The target was an ArnR1-like winged helix-turn-helix domain-containing protein from the TACK group.

Target sequence: MLNYRSATDIIAMILFTTINGERKSSIMSKAHLNYRQIKKYIKILMINDLVVERSNLSEGSMTYHTTEKGKNYLEMYEESKVYDLTSNTYVFGKRTNEDFSSL

Starting antibody Fv, numbered sequentially along each chain: VH: QVQLVQSGAEVKKPGASVKVSCKASGYTFDDYLLNWVRQATGQGLEWMGWMLPGLGLKGYAQKFQGRVTMTRNTSISTAYMELSSLRSEDTAVYYCARQAVVPESEDEEYVDVWGQGTTVTVSS VL: QSVLTQPPSVSAAPGQKVTISCSGSSSNIGIDDVYWYQQLPGTAPKLLIYSDNKRESGIPDRFSGSKSGTSATLGITGLQTGDEADYYCGTDFTDEEDGPVFGGGTKLTVL

Predicted starting complex, target first:
């Protein structure tokens, strides 16, 4: 299952990677995203207030930072994840309501 | 097998709202982007927005901002699209459609499975 | 309305070959993969081609896709009357939209 990953797995990796700020190219490398995916997922995360873009004036580059809302989402992702011994992967435990949408 | 089953046809008056449901089976509902796309009679496909059910994330097409609301109930693997302030131009078939990652293309994402469609007729 | 341009219709006889074009720009087809969907009368769209030129499972090899620059092409050989449908190209992302973008569609008539 290493060739498959969900959109929630991709989002969690980006949120984790950008906790302390990260450049777009480094996010692509660390989260294994192609050019089209990074554009899409960064836009998704910014629209939903999970990531913000900041200008680093001393280095002349843009960095992306996980917001407090994004850290809450990452925490819930990690809490809902369980290790599946039969597939040797992590899987979500299900939430039964719309609590995720309010974070 | 992956399947999306939608609610039945609706007839509405202008100014009303409609809420279409989409029940998923055969895959982990929480984990995949779900798109809403509509098609007026004899016309092309028009993307309305997407949702990621597990995290409740949403993005609406600019044309529908302010009129569309996408929600879900993950315990029954069901997504909902509500369109308000209906006009005759909103008469269309409304589809939910899953966006999936394809192994052969390694992280390629595309709309791969469609619901059967829900006809919404708005007549005065 | 659609940033991806398709001819409104094409036609050919059974057994013949037809191509359906999809014209875009450097901001969509030029950098994004192209998908092709078949919509038989009265049904939902069905994926035919993904990643520009790869067939979905169960799709016969007489369906093919290609891309060059900012244009994509769906080819259908050995036309059958059951191929009569609407065909849409699409991309996942454009600068103007936050999700899938579809062409205007091409009606294929098998005469």
């Amino acid at each position: 299952m290493l060739n498959y990953r969900s959109a929630t797995d991709i989002i969690a990796m980006i949120l984790f990677t950008t906790i302390n700020g990260e450049r777009k190219s480094s996010i692509m490398s660390k989260a294994h995203l192609n050019y089209r995916q990074i554009k899409k997922y960064i836009k998704i995360l910014m629209i939903n207030d999970l990531v913000v873009e900041r200008s680093n004036l001393s280095e002349g580059s843009m960095t992306y930072h996980t917001t407090e809302k994004g850290k809450n989402y990452l925490e819930m992702y990690e809490e809902s994840k369980v290790y599946d011994l039969t597939s040797n992967t992590y899987v979500f435990g299900k939430r039964t309501n719309e609590d995720f949408s309010s974070l | 097998q992956v399947q999306l089953v939608q609610s039945g046809a609706e007839v509405k008056k202008p100014g009303a709202s409609v809420k279409v449901s989409c029940k998923a089976s055969g895959y982990t509902f929480d984990d995949y982007l779900l798109n809403w796309v509509r098609q007026a009679t004899g016309q092309g496909l028009e993307w309305m927005g997407w949702m990621l059910p597990g995290l409740g994330l949403k993005g609406y097409a600019q044309k529908f901002q302010g009129r569309v609301t996408m929600t879900r109930n993950t315990s029954i693997s069901t997504a909902y699209m509500e369109l308000s302030s209906l006009r005759s131009e909103d008469t269309a078939v409304y589809y939910c459609a899953r966006q999936a990652v394809v192994p052969e293309s390694e992280d390629e994402e595309y709309v791969d499975v469609w619901g059967q469609g829900t006809t919404v007729t708005v007549s005065s | 309305q659609s940033v991806l341009t398709q001819p409104p219709s094409v036609s050919a006889a059974p057994g013949q070959k037809v191509t359906i074009s999809c014209s875009g720009s450097s901001s969509n087809i030029g950098i994004d993969d192209v998908y092709w969907y078949q919509q038989l009368p009265g049904t939902a769209p069905k994926l035919l081609i993904y990643s520009d030129n790869k067939r979905e499972s169960g799709i016969p090899d007489r369906f093919s896709g290609s891309k060059s620059g900012t244009s994509a092409t769906l080819g259908i050989t050995g036309l059958q009357t059951g191929d009569e449908a609407d065909y849409y190209c699409g991309t996942d992302f454009t600068d103007e939209e936050d999700g899938p973008v579809f062409g205007g569609g091409t009606k294929l008539t098998v005469l």

Every structure and outcome here was predicted by computer, and none was measured in an experiment.

The first trial, heavy-chain Leu52→Gln, ranked lower than the starting antibody, which remained the working design. In CDR-H2, the leucine had rested against target Ala7 and Thr8. Glutamine hydrogen-bonded to Thr8 and reached target Ile11, but heavy-chain Asp31 and Leu55 both lost their own contacts with Thr8. The new polar bond apparently did not make up for the disturbance around it.

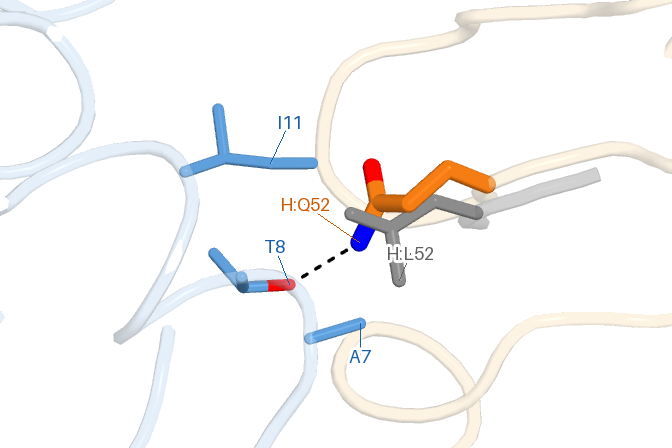
Heavy-chain Leu52→Gln, with the old side chain in gray, the new one in orange, and target Ala7, Thr8 and Ile11 in blue. In every panel, a dashed line is a polar contact in that particular model; only those that persist from model to model count as bonds in the text.

Heavy-chain Ala100→Asn, in CDR-H3, was predicted to improve binding and entered the working design. Alanine had made no consistent contact, and asparagine only grazed target Tyr4. Heavy-chain Tyr32, however, now packed against Tyr4, while heavy-chain Leu55 left target Ile11. The benefit may therefore have been indirect, arising from how neighboring loops settled.

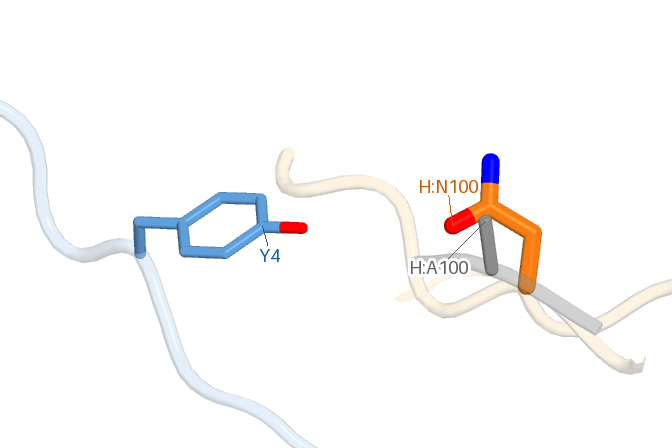
Heavy-chain Ala100→Asn beside target Tyr4.

Heavy-chain Val101→Asp was predicted to impair binding severely. This CDR-H3 valine had lightly brushed target Tyr4, Arg5, Ala7, Ile10 and Tyr41; with aspartate, the complex could not be modelled reliably. A plausible cause is the cost of stripping water from a charged group in largely nonpolar surroundings.

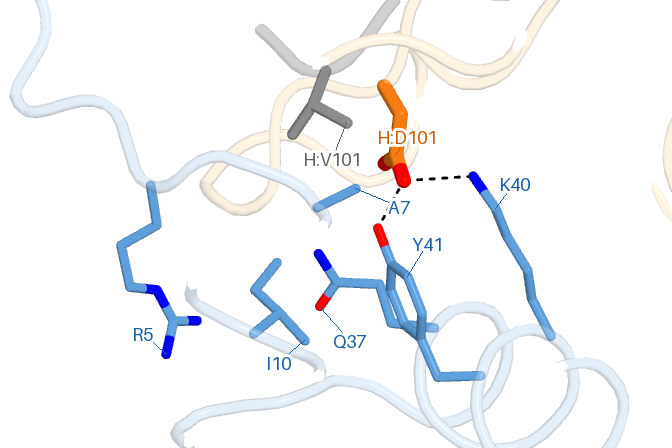
Heavy-chain Val101→Asp with target Arg5, Ala7, Ile10 and Tyr41.

In CDR-L3, light-chain Phe93→Arg ranked far lower than the working design. The ring had lain against target Lys39, Lys40 and Lys43, whose long carbon stems offer a nonpolar surface. Arginine merely skimmed target Arg36, and heavy-chain Leu33 lost contact with target Ile44. The mutation probably both removed useful packing and brought like charges together.

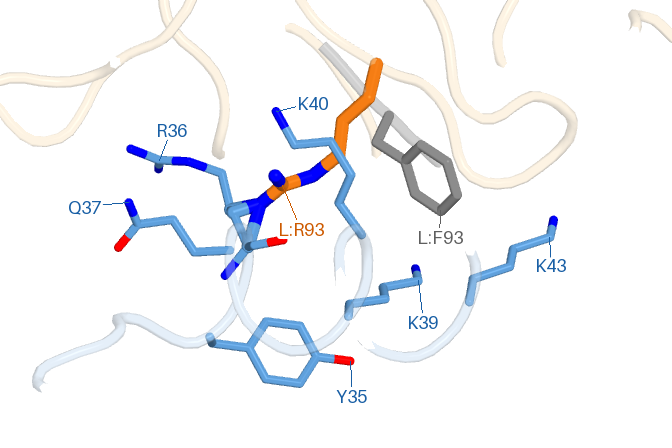
Light-chain Phe93→Arg with target Arg36, Lys39, Lys40 and Lys43.

Heavy-chain Leu57→Lys was predicted to weaken binding greatly. The CDR-H2 leucine had nestled among target Asn48, Leu50 and Tyr73. The lysine variant gave no dependable arrangement to inspect, but the original contacts suggest a site that prefers a hydrophobic side chain.

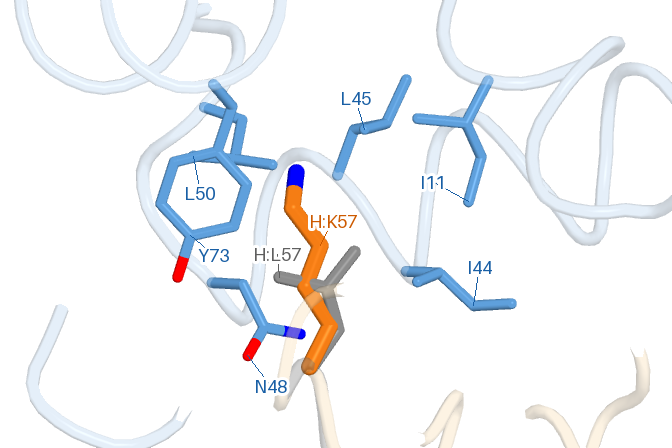
Heavy-chain Leu57→Lys, laid onto the earlier design's pose, with target Asn48, Leu50 and Tyr73.

The ranking was essentially unchanged by heavy-chain Pro103→Thr, so proline stayed. In CDR-H3 it had packed against target Tyr4, whereas threonine leaned on target Asn3 and hydrogen-bonded to its backbone. This looked like an even trade between adjacent target residues.

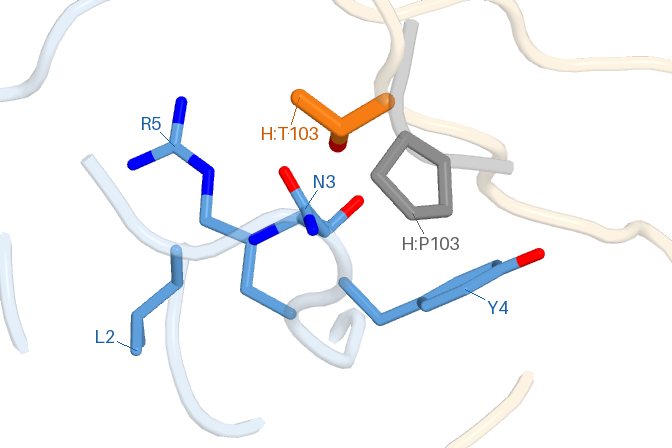
Heavy-chain Pro103→Thr near target Asn3 and Tyr4.

Heavy-chain Leu33→Val, in CDR-H1, was predicted to diminish binding sharply. Leucine had contacted target Ile44, and the valine variant could not be placed on the target with confidence. Valine is also hydrophobic, but it is shorter and branches closer to the backbone, so reach or shape may have mattered here.

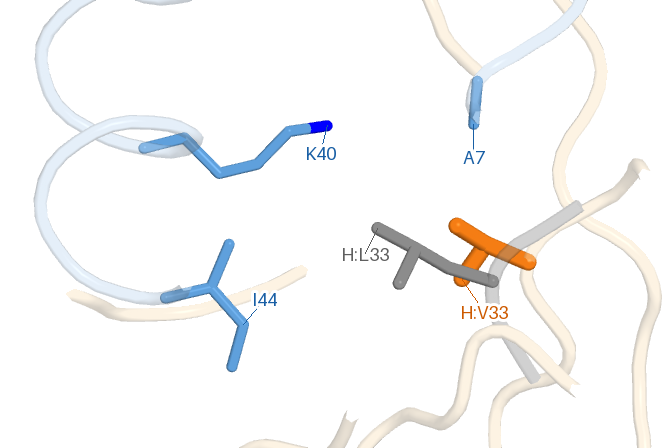
Heavy-chain Leu33→Val with target Ala7, Lys40 and Ile44.

Heavy-chain Glu109→Asp ranked about level with the working design and was not kept. The CDR-H3 glutamate had formed a salt bridge with target Lys40, hydrogen-bonded to Gln37 and Tyr41, and packed against that tyrosine. The shorter aspartate preserved the salt bridge and the bond to Tyr41. Changes elsewhere seemed to balance: heavy-chain Val101 gained packing with target Ala7, for example, while heavy-chain Asp107 lost its salt bridge to target Arg5.

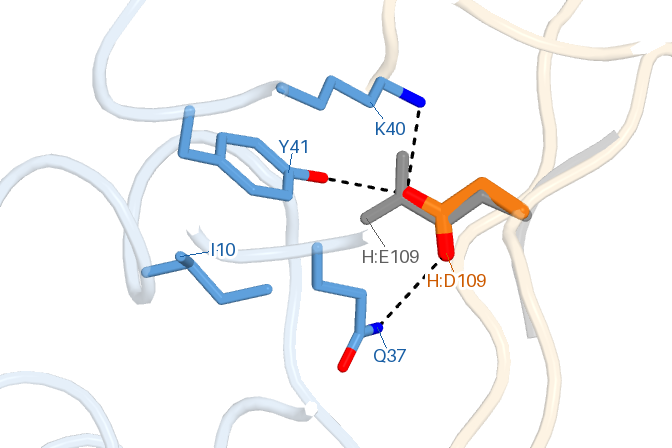
Heavy-chain Glu109→Asp with target Gln37, Lys40 and Tyr41.

At the same position, heavy-chain Glu109→Gln was predicted to weaken binding. Glutamine still hydrogen-bonded to target Tyr41 but, being neutral, could not form the salt bridge with Lys40. Heavy-chain Tyr32 and Leu33 also lost contacts. Together with the aspartate result, this suggested that charge mattered more than length.

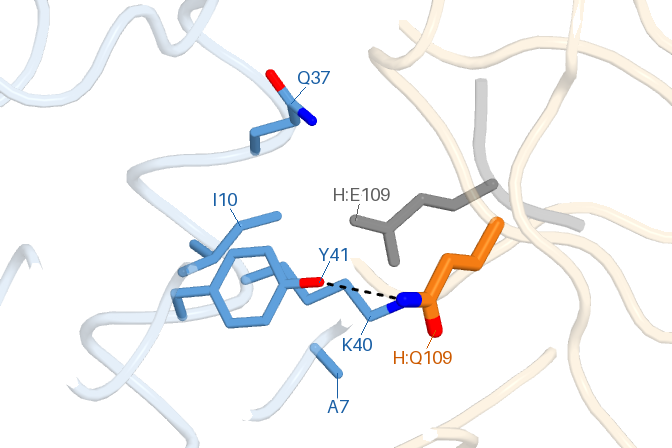
Heavy-chain Glu109→Gln beside target Gln37, Lys40 and Tyr41.

Heavy-chain Leu55→Phe was predicted to strengthen binding and joined Asn100 in the working design. Like leucine, the CDR-H2 phenylalanine packed against target Thr8 and Tyr73 and used its backbone to hydrogen-bond to Tyr73. It also reached target Tyr77. That added aromatic contact likely helped, even as heavy-chain Tyr32 moved from target Tyr4 to Ser6 and light-chain Asp32 lost packing with target Arg36.

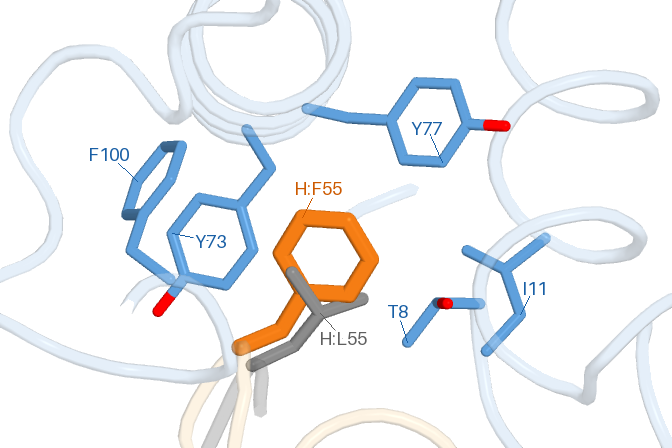
Heavy-chain Leu55→Phe with target Thr8, Tyr73 and Tyr77.

With light-chain Asp33→Tyr, in CDR-L1, the antibody ranked far lower. Both side chains lay against target Arg36, but only aspartate formed a salt bridge with it. Contacts in CDR-H3 also rearranged, with heavy-chain Glu106 replacing Asp107 as the partner of target Arg5. Losing the charge pair at Arg36 is the simplest explanation.

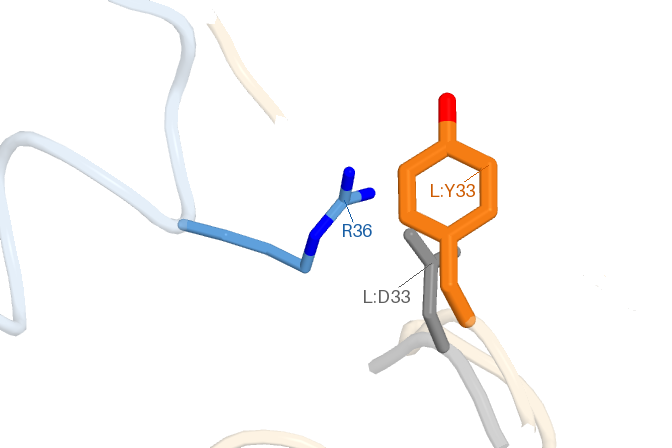
Light-chain Asp33→Tyr beside target Arg36.

Heavy-chain Pro103→Glu was predicted to impair binding. Proline by now touched both target Asn3 and Tyr4. Glutamate kept only Tyr4, and heavy-chain Tyr32 came away from target Ser6. Since the tolerated threonine had engaged Asn3, giving up that contact may have contributed.

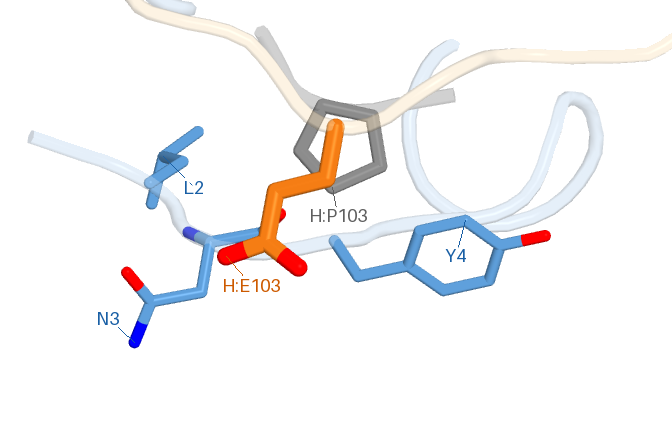
Heavy-chain Pro103→Glu near target Leu2, Asn3 and Tyr4.

Heavy-chain Val101→Tyr ranked much lower than the working design. Where valine had made only glancing contacts, tyrosine pressed against target Arg5 and Ile10 and hydrogen-bonded to Tyr41. Meanwhile, heavy-chain Tyr32 lost target Ser6, and light-chain Asp98 lost target Ile47. The ring may have been too bulky, although these contacts do not readily explain so large a drop.

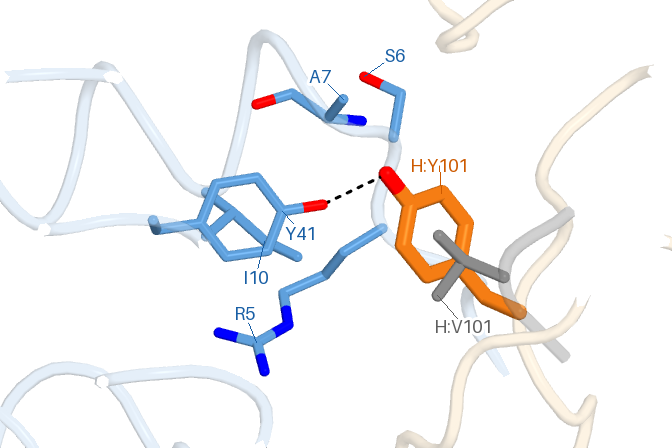
Heavy-chain Val101→Tyr with target Arg5, Ile10 and Tyr41.

Heavy-chain Val101→Ile was predicted to boost binding and was carried forward. Isoleucine turned valine's faint contacts with target Ala7 and Tyr41 into packing, and its backbone hydrogen-bonded to Tyr41. The antibody also shifted on the target: heavy-chain Asp31 and Val102 both engaged target Tyr4, and Asp31 gave up its bond to target Thr8. A slightly larger aliphatic group seemed to fit where a charge or a ring had not, though the shift itself may have contributed.

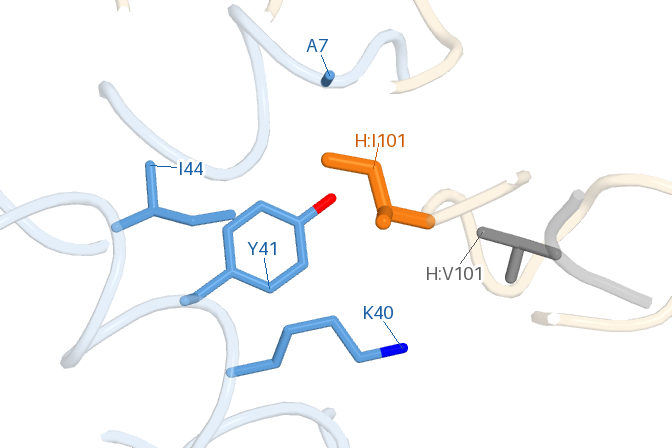
Heavy-chain Val101→Ile, with the old binder laid onto the new pose, near target Ala7, Lys40, Tyr41 and Ile44.

Heavy-chain Asp107→Ile was predicted to diminish binding greatly. This CDR-H3 aspartate no longer had a stable target partner, whereas isoleucine packed against target Asn34. The antibody shifted again, however, breaking the hydrogen bonds from heavy-chain Ile101 to target Tyr41 and from heavy-chain Asp31 to target Tyr4. Aspartate may have supported the loop's arrangement without holding the target itself.

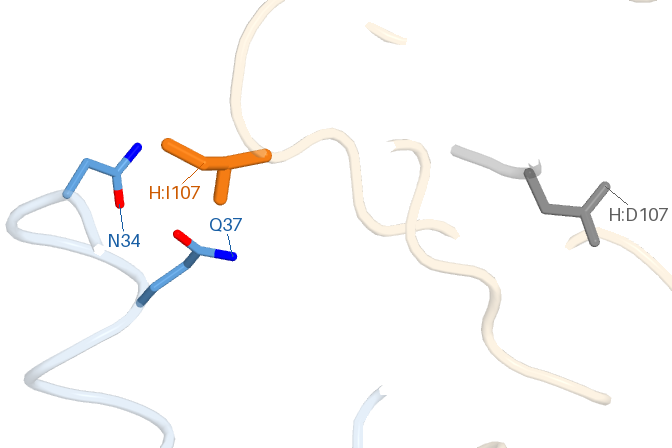
Heavy-chain Asp107→Ile, with the old binder laid onto the new pose, near target Asn34 and Gln37.

Light-chain Glu97→Ile made no appreciable difference to the ranking and was not adopted. Either residue at this CDR-L3 position only brushed target Lys43, and light-chain Asp33 lost packing with target Arg36. The position was probably too peripheral for its charge to matter much.

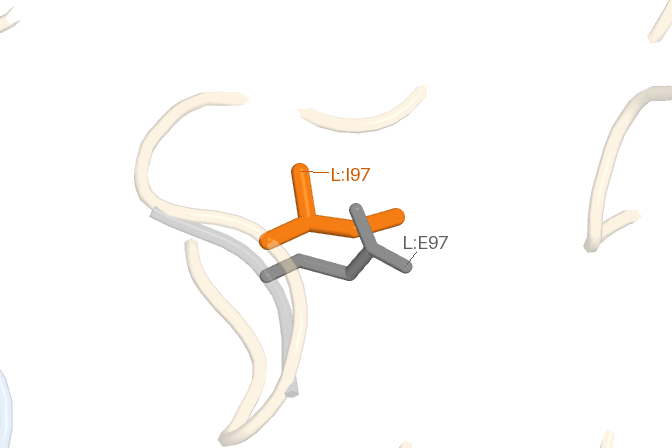
Light-chain Glu97→Ile, with no target residue close enough to be drawn.

Heavy-chain Leu57→Gln ranked far lower. Leucine had still been seated against target Asn48, Leu50 and Tyr73, and glutamine, like lysine, yielded no trustworthy model of the complex. Because glutamine is neutral, the shared problem was more likely the loss of hydrophobic fit than charge alone.

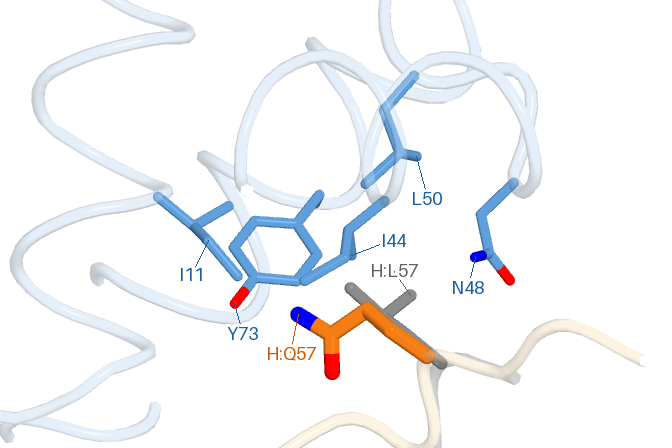
Heavy-chain Leu57→Gln, laid onto the earlier design's pose, with target Asn48, Leu50 and Tyr73.

The best design overall carried heavy-chain Ala100→Asn + Leu55→Phe + Val101→Ile, with the light chain unchanged. It ranked far higher than the starting antibody, and its interface was predicted with confidence.

Final sequence: VH: QVQLVQSGAEVKKPGASVKVSCKASGYTFDDYLLNWVRQATGQGLEWMGWMLPGFGLKGYAQKFQGRVTMTRNTSISTAYMELSSLRSEDTAVYYCARQNIVPESEDEEYVDVWGQGTTVTVSS VL: QSVLTQPPSVSAAPGQKVTISCSGSSSNIGIDDVYWYQQLPGTAPKLLIYSDNKRESGIPDRFSGSKSGTSATLGITGLQTGDEADYYCGTDFTDEEDGPVFGGGTKLTVL

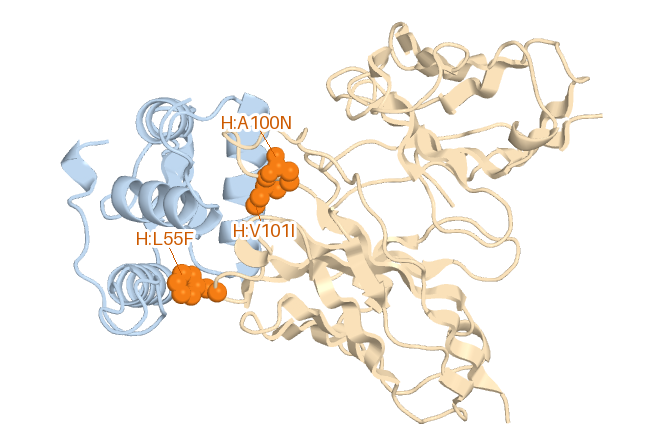
The whole final complex, with the target in pale blue, the binder in pale orange and the side chains that differ from the start as orange spheres.

Against this target, the predictions favored closely fitted hydrophobic side chains on the heavy chain. These were an aromatic Phe55 against target Thr8, Tyr73, Tyr77 and Phe92; Leu57 against target Asn48, Leu50 and Tyr73; Leu52 against target Ala7; and Ile101 against target Ala7 and Tyr41. They also favored heavy-chain Leu33, Asn100 and Asp107, perhaps as supports, since none made a steady contact in the final complex.

Along the target's basic helix, the predictions favored acidic partners. Light-chain Asp32 and Asp33 paired with target Arg36, and light-chain Asp92, Asp95 and Asp98 with target Lys40, Lys39 and Lys43, respectively, although of these only Asp33 was tested. Light-chain Phe93 supplied a ring to lie against the lysines. An acid was also preferred at heavy-chain position 109, though that was tested before the pose shifted and its salt bridge to target Lys40 was absent from the final complex.

The changes to avoid, by these predictions, were polar replacements for heavy-chain Leu52 or Leu57, shortening heavy-chain Leu33, a negative charge or bulky ring at heavy-chain 101, glutamate at heavy-chain 103, isoleucine at heavy-chain 107, loss of the acid at light-chain 33, and a positive charge facing the target's lysines.